# Nanobody substitutions against a Listeria TIGR00730 family protein

The nanobody covered a patch of helix and neighbouring loops on a TIGR00730 family Rossmann fold protein from Listeria. Every structure here was modelled, so each effect on binding is a prediction rather than a measurement.

Target sequence: MMKVCVYCGSNPGNSPIYREQTKLLAKALSDKKCDLVYGGGRLGLMGTIANEMLFYKRSVTGVMPSGLFRSELLHHGLTELVEVSTIPERKSEMMRLSDAFIAMPGGYGTFEEISEVLSYAQLGLHQKPIAFFNVNGFYDGFLKWINACIENGFIPSGQDQLFILESDPKQLVEKLFTYQPPKKVNKWQELDSQKNESGA

Starting nanobody: QVQLVESGGALVQPGGSLRLSCAASGFTSPPYAYRWYRQAPGKEREWVAGMRVSDGFTSYEDSVKGRFTISRDDARNTVYLQMNSLKPEDTAVYYCNVLDYRQYWGQGTQVTVSS

Predicted starting complex, target first:
Amino acid sequence: MMKVCVYCGSNPGNSPIYREQTKLLAKALSDKKCDLVYGGGRLGLMGTIANEMLFYKRSVTGVMPSGLFRSELLHHGLTELVEVSTIPERKSEMMRLSDAFIAMPGGYGTFEEISEVLSYAQLGLHQKPIAFFNVNGFYDGFLKWINACIENGFIPSGQDQLFILESDPKQLVEKLFTYQPPKKVNKWQELDSQKNESGA
Amino acid sequence: QVQLVESGGALVQPGGSLRLSCAASGFTSPPYAYRWYRQAPGKEREWVAGMRVSDGFTSYEDSVKGRFTISRDDARNTVYLQMNSLKPEDTAVYYCNVLDYRQYWGQGTQVTVSS
Repeated sequence: MMKVCVYCGSNPGNSPIYREQTKLLAKALSDKKCDLVYGGGRLGLMGTIANEMLFYKRSVTGVMPSGLFRSELLHHGLTELVEVSTIPERKSEMMRLSDAFIAMPGGYGTFEEISEVLSYAQLGLHQKPIAFFNVNGFYDGFLKWINACIENGFIPSGQDQLFILESDPKQLVEKLFTYQPPKKVNKWQELDSQKNESGA
Repeated sequence: QVQLVESGGALVQPGGSLRLSCAASGFTSPPYAYRWYRQAPGKEREWVAGMRVSDGFTSYEDSVKGRFTISRDDARNTVYLQMNSLKPEDTAVYYCNVLDYRQYWGQGTQVTVSS
């Protein structure tokens, strides 16, 4: 049984397609018997995915800082609510509880959360699947940015394989189950040159 | 306040039929879903059937597919579970559940399938 962490916005976006695709993602996750870990909110795409997963009889765990958000913003019908003290602890706990990560469309908070998971994967702190749900090309700009990082030598070649970018929710979920982390590469290539790499 | 009251539980013979009702009151807007759960003696409560309100989509636990049907009457704010071809293993307390940003539960109605 795979626990999938979903990062997403508390707003539904400016088009019904975001909520529609969120429901399709929840269906795809449920068909693979995945359980949900998420931020615990009831509004926007957060509330949509939580209610869909609960409807499909999946376990939904919310992780929320106690006392930081008003009660009417919380989903009170979850399978489990894990209370933490701070926003950094919320991120740590969501990562610890989860076997895989999906970024849905969202703003700064969503991007910050999935970027930390990516950074930890690059450092070898975990080898869990990481996916961007690319609804209507929402994450095309992120891919262009990653390619620029690789082209200019700030991310090693092949590190764009740390994540899945997928527009189809069924294919996205299938790829979580078939994910193979890329081979570890030395992030600090200049250090290897200084050691006159003889064992590499 | 939201209240759910189940009724219709009874003693029936194997192969028989029974319709459970759940009267829902106190909602100011439609909930996300209606669900039925059951709990047999000594077992954990298990999901039986559900209906998503927005489009009427229904789903059923495998052991009840083709035998049980969830439906609703919006005019009476009532959810039904039609149970056909009842078996002794269907013996349980049946609970109505409403899913929204909270979960609401009824107090249950006893169904006993016995010769």

Numbering runs sequentially along each chain, without an antibody scheme. The target's helical stretch from Asn51 to Tyr56 faced the binder's CDR loops, while its loop residues Arg42, His76 and Gly77 met CDR3. Each trial was built on and compared with the baseline, the best design up to that point.

## Trial 1: Y32Q and Q103Y

In CDR1, Tyr32 lay against the target's Asn51 and Glu52 and hydrogen-bonded to Glu52. In CDR3, Gln103 touched the target's Gly77 and bonded to its backbone. With both replaced, the design ranked far worse and was dropped. It had no reliable binding pose, and either the lost ring or the lost amide could have been responsible.

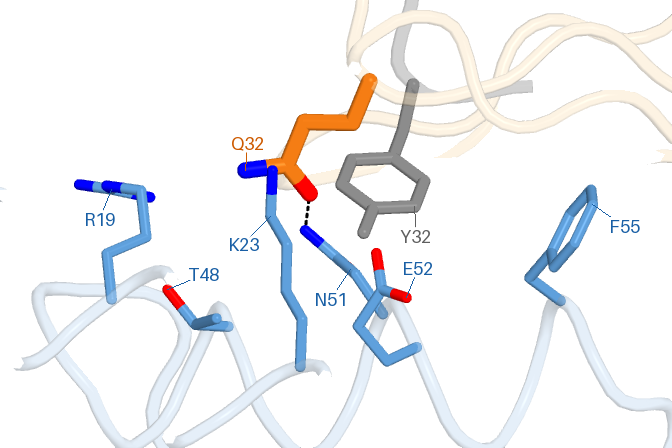
Y32Q near the target's Asn51, Glu52 and Phe55, with the old side chain gray, the new one orange and target residues blue. Each close-up shows one of several predicted models, with close polar atoms joined by dashes; the text goes by what most predictions agree on, which may be fewer bonds.

## Trial 2: L99I and R102Y

Both positions were in CDR3, where Leu99 contacted the target's Leu54 and Phe55, and Arg102 its His76. The modelled interaction got stronger, and this pair entered the baseline. Ile99 kept the hydrophobic contacts and also reached Asn51, while Tyr102 stayed against His76. The binder's Arg35 lost its hydrogen bond to the Leu54 backbone. A better fit of the branched side chain or aromatic packing on histidine may have outweighed that loss.

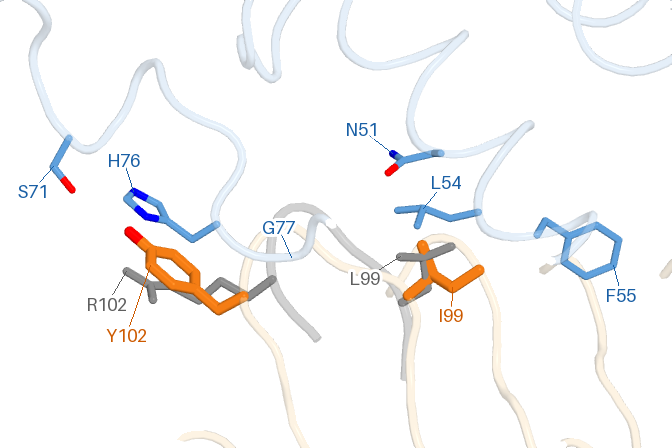
L99I and R102Y with the target's Asn51, Leu54, Phe55 and His76.

## Trial 3: Y32L and Y101K

Tyr32 sat on the target's Asn51 and Glu52. CDR3's Tyr101 rested on the target's Arg42 and His75 and made backbone-to-backbone hydrogen bonds with His76 and Gly77. The substitutions were expected to reduce affinity sharply and were not kept. No dependable pose emerged. Two rings had gone at once, and lysine may also have been repelled by Arg42.

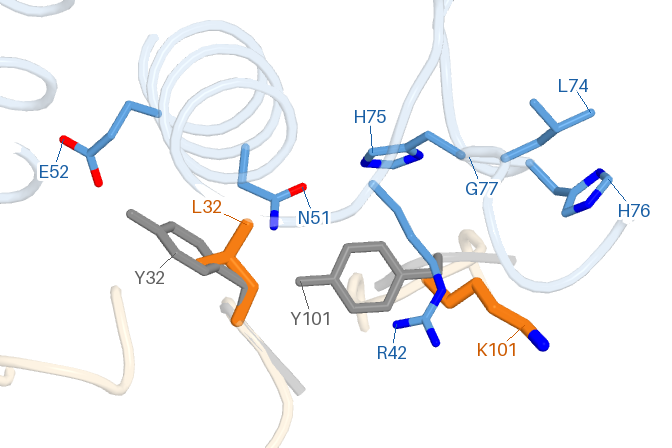
Y101K and Y32L, overlaid on the earlier design's pose, with the target's Arg42, Asn51, Glu52 and His75.

## Trial 4: S54Y

Ser54 in CDR2 only grazed the target's Lys23. Tyrosine here ranked far better and was carried forward. It packed against Lys23 and hydrogen-bonded to the target's Glu52. The longer side chain probably bridged a gap that serine left open, offering a ring to lysine's aliphatic stem and a donor to the carboxylate.

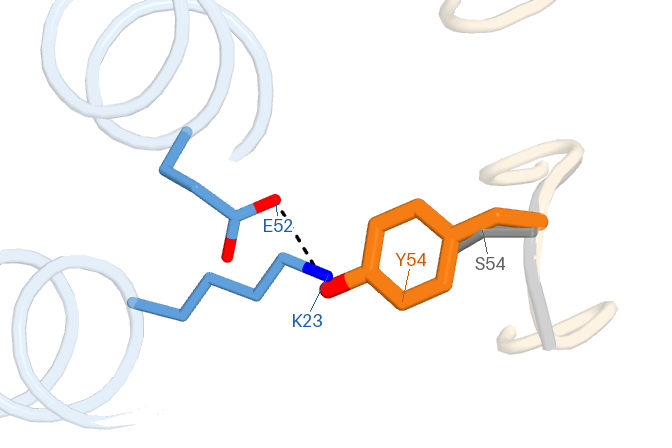
S54Y beside the target's Lys23 and Glu52.

## Trial 5: Y54S and Y102G

Tyr54 engaged the target's Lys23 and Glu52, and Tyr102 leaned on its His76. The modelled interaction became much weaker, so both tyrosines stayed. The variant could not be placed with confidence. Because it differed from the well-placed trial 2 design only by Gly102, the glycine appeared harmful in itself, perhaps by removing the His76 packing and loosening CDR3.

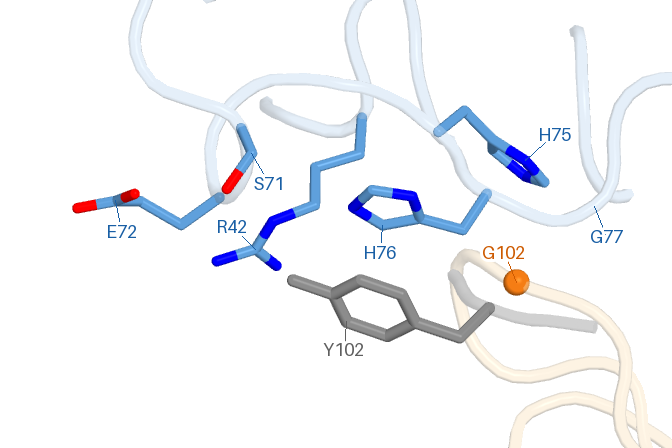
Y102G near the target's His75, His76 and Gly77.

## Trial 6: Y32A

Alanine replaced the Tyr32 side chain that covered the target's Asn51 and Glu52. A large drop in predicted affinity followed, and the baseline stood. With no trustworthy pose left after a single substitution, position 32 looked like an anchor, where a methyl group presumably could not reach the helix.

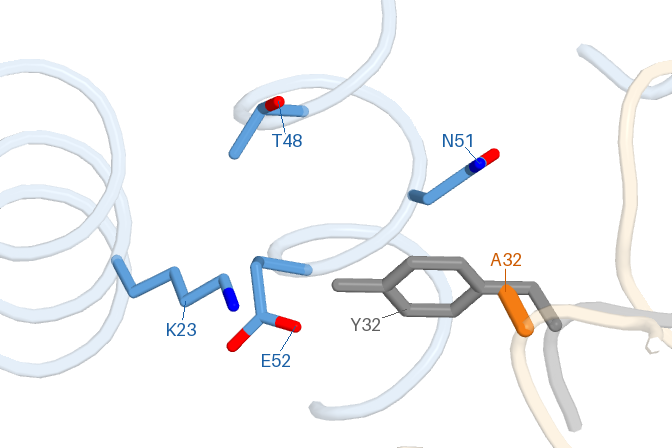
Y32A with the target's Lys23, Thr48, Asn51 and Glu52.

## Trial 7: Y32W and A33V

These substitutions enlarged adjacent CDR1 residues: Tyr32, on the target's Asn51 and Glu52, and Ala33, on its Phe55. The pair ranked far worse and was discarded. Its placement on the target was uncertain. Tryptophan's wider ring, valine's branching or both may have crowded a close-fitting spot.

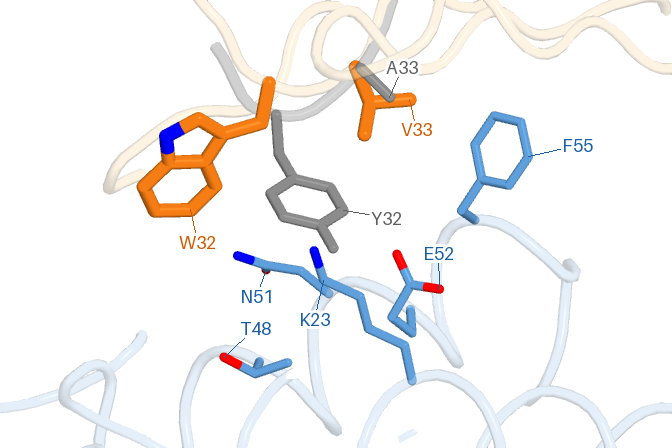
Y32W and A33V, superimposed on the earlier design's pose, with the target's Asn51, Glu52 and Phe55.

## Trial 8: A33Q and Y102N

Ala33 touched the target's Phe55 and Tyr102 its His76, and each became a polar amide. Predicted binding weakened greatly, leaving the baseline unchanged. No convincing complex formed in the model. Glutamine may have been too long for the space beside Phe55, and asparagine offered His76 less surface, but their effects could not be separated.

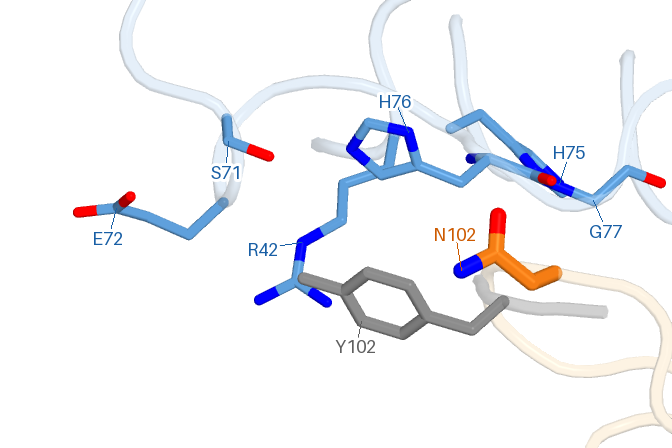
Y102N, laid onto the earlier design's pose, near the target's His75, His76 and Gly77.

## Trial 9: Y54H

Tyr54, which packed on the target's Lys23 and bonded to Glu52, was exchanged for a smaller aromatic residue. Histidine ranked far worse and was not adopted. The model gave no reliable pose. A shorter reach might have cost both contacts, but that does not fully explain the result, since serine had supported a pose here.

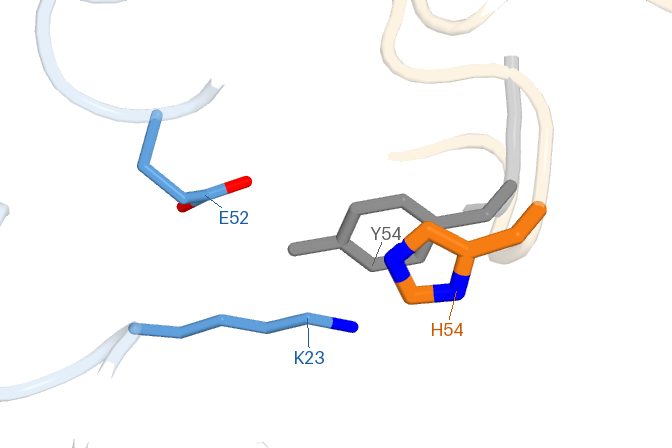
Y54H next to the target's Lys23 and Glu52.

## Trial 10: Y32S and Y101F

Tyr32 contacted the target's Asn51 and Glu52. In this baseline, Tyr101 packed on Arg42 and His75, bonded to Asn51 and made a backbone hydrogen bond with His76. The modelled interaction was far weaker, and both substitutions were set aside. The pose became uncertain. Given the alanine result, serine at 32 could have sufficed to cause this, so the value of the Tyr101 hydroxyl remained open.

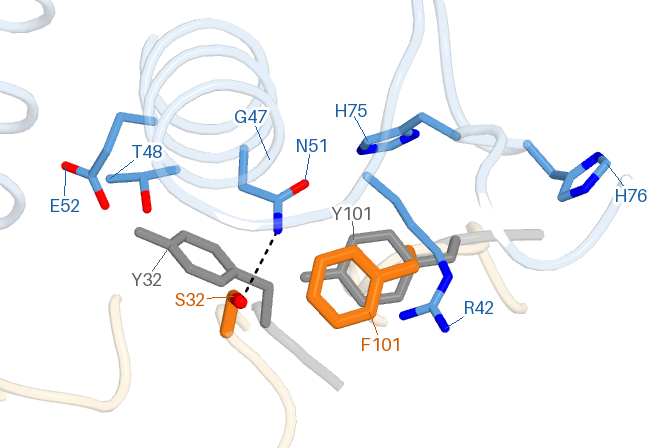
Y101F and Y32S with the target's Arg42, Asn51, Glu52 and His75.

## Trial 11: Y54K and Y102K

Lysines replaced Tyr54, beside the target's Lys23 and Glu52, and Tyr102, beside its His76. This combination was expected to reduce affinity greatly and went no further. It lacked a credible pose. Lys54 could in principle have paired with Glu52, but it also brought positive charge near Lys23, and both positions lost flat packing surfaces.

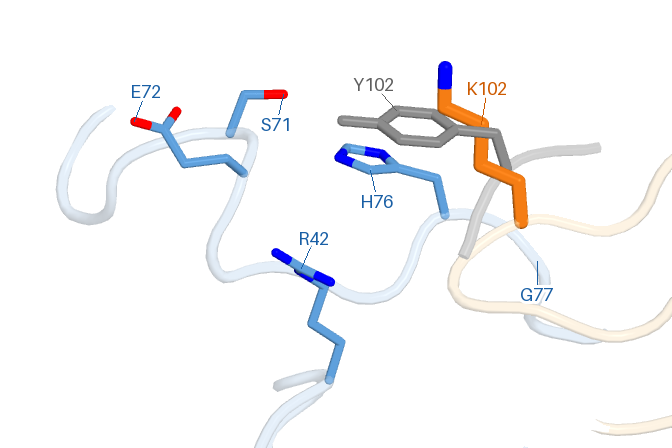
Y102K near the target's Arg42, Glu72 and His76.

## Trial 12: R52M

The binder's Arg52, in CDR2, formed a salt bridge with the target's Glu52, lay against Phe55 and hydrogen-bonded to Tyr56. With methionine the design ranked far worse, so arginine was retained. No secure placement was found. Methionine is long enough to pack but has neither the charge nor the donors, suggesting that the polar interactions were central.

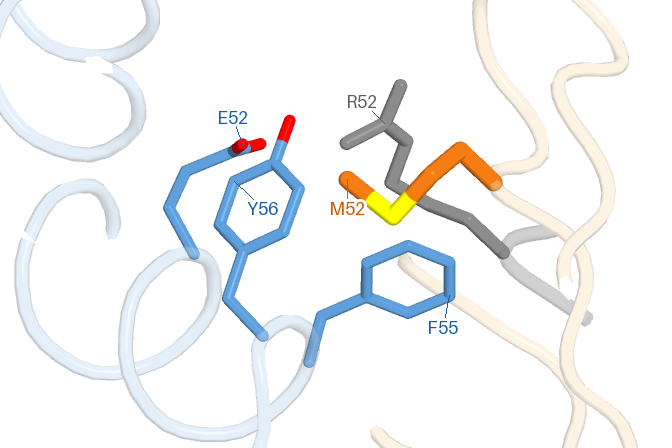
R52M with the target's Glu52, Phe55 and Tyr56.

## Trial 13: Y32F and S59Q

Tyr32 packed on the target's Asn51 and Glu52 and bonded to the latter, while Ser59 in CDR2 barely reached its Phe55. Together the substitutions were expected to enhance affinity, and both joined the baseline. Phe32 kept the packing without the hydrogen bond, and Gln59 settled against Phe55. The gain could not be assigned to either alone, but the ring at 32 seemed to matter more than its hydroxyl.

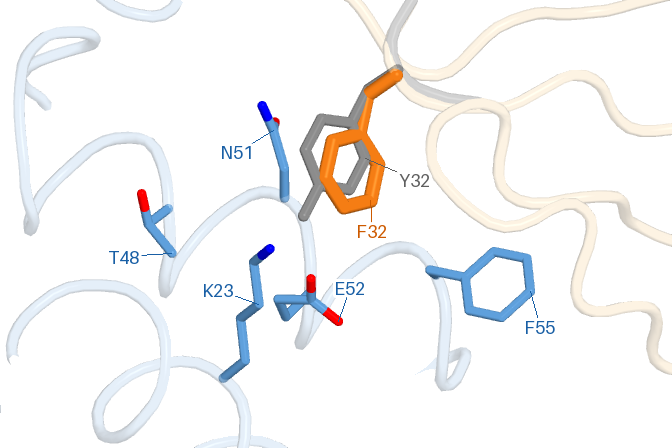
Y32F beside the target's Asn51, Glu52 and Phe55.

## Trial 14: I99H

Ile99 in CDR3 spanned the target's Asn51, Leu54 and Phe55. The modelled interaction got much weaker with histidine, and isoleucine stayed. His99 still touched Leu54 but had lost Asn51 and Phe55. A flat, polar ring probably suited this largely hydrophobic patch less well than the isoleucine or the original leucine.

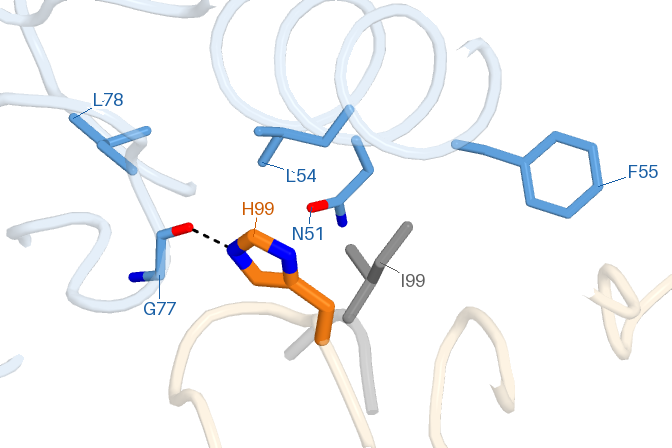
I99H with the target's Asn51, Leu54 and Phe55.

## Trial 15: A33L

Leucine took the place of Ala33, whose methyl group met the target's Phe55. The variant ranked far worse and was rejected. It yielded no reliable pose, although leucine is chemically a good partner for phenylalanine. Lack of room was the likely cause, consistent with the paired trials that put valine and glutamine here.

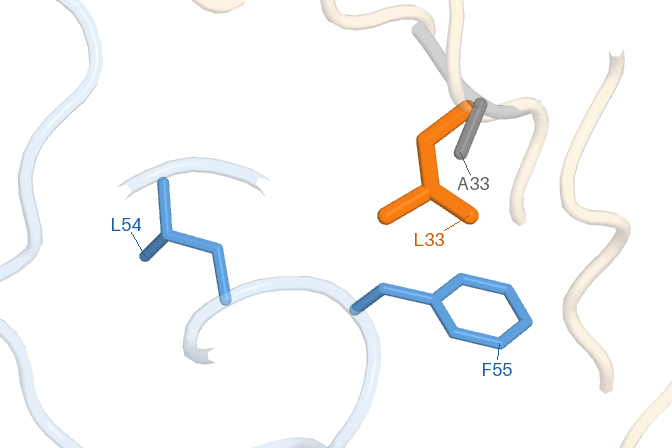
A33L, overlaid on the earlier design's pose, with the target's Leu54 and Phe55.

## Trial 16: G50P

Gly50 in CDR2 made only marginal contact with the target's Phe55. Proline was predicted to reduce affinity substantially, and the baseline held. Pro50 packed on Phe55, as did the binder's Phe32, while Gln59 lost that contact. The contacts alone did not explain the drop; proline may have strained the backbone or displaced its neighbours.

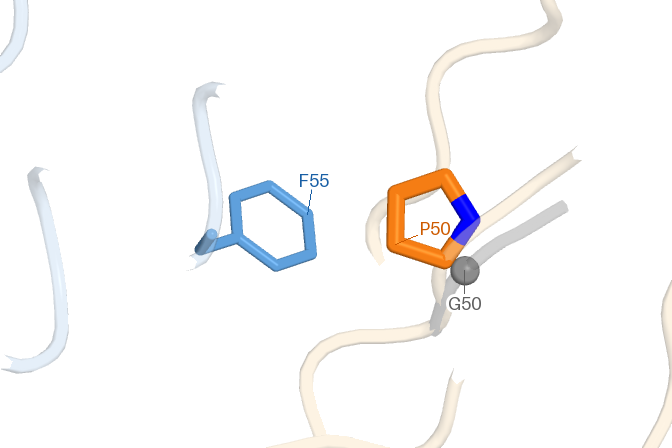
G50P beside the target's Phe55.

## The resulting design

The best design came from trial 13 and carried Y32F, S54Y, S59Q, L99I and R102Y. It ranked far better than the start, and its interface was predicted with confidence.

Final nanobody: QVQLVESGGALVQPGGSLRLSCAASGFTSPPFAYRWYRQAPGKEREWVAGMRVYDGFTQYEDSVKGRFTISRDDARNTVYLQMNSLKPEDTAVYYCNVIDYYQYWGQGTQVTVSS

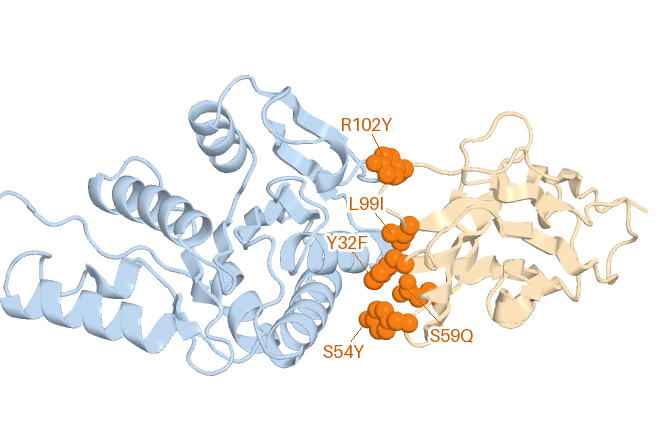
The whole final complex, with the target pale blue, the binder pale orange and the side chains that differ from the start as orange spheres.

## What the predictions favor on this target

The predictions favored close packing around the target's Phe55, using the binder's small Ala33, aliphatic Ile99, and Arg52, Phe57 and Gln59. The target's Glu52 was best served by the salt bridge from Arg52, a tyrosine at 54 that also reached Lys23, and a phenylalanine or tyrosine ring at 32 that also covered Asn51.

Along the target's loops, the favored design placed Tyr101 on Arg42 and His75, Tyr102 on His76, and Gln103 against the backbone of Gly77 and Leu78. Framework Trp47 packed on the target's Lys57. Trp47 and Phe57 were never varied, and positions 101 and 103 changed only in pairs, so their side-chain requirements remained less certain.

The models argued against shrinking binder position 32 to alanine, enlarging 33, removing the charged group at 52, or placing histidine at 54 or 99, glycine at 102 or proline at 50. Extra reach helped in the open space by the target's Lys23, whereas extra bulk near Phe55 was disfavored at positions 33 and 50.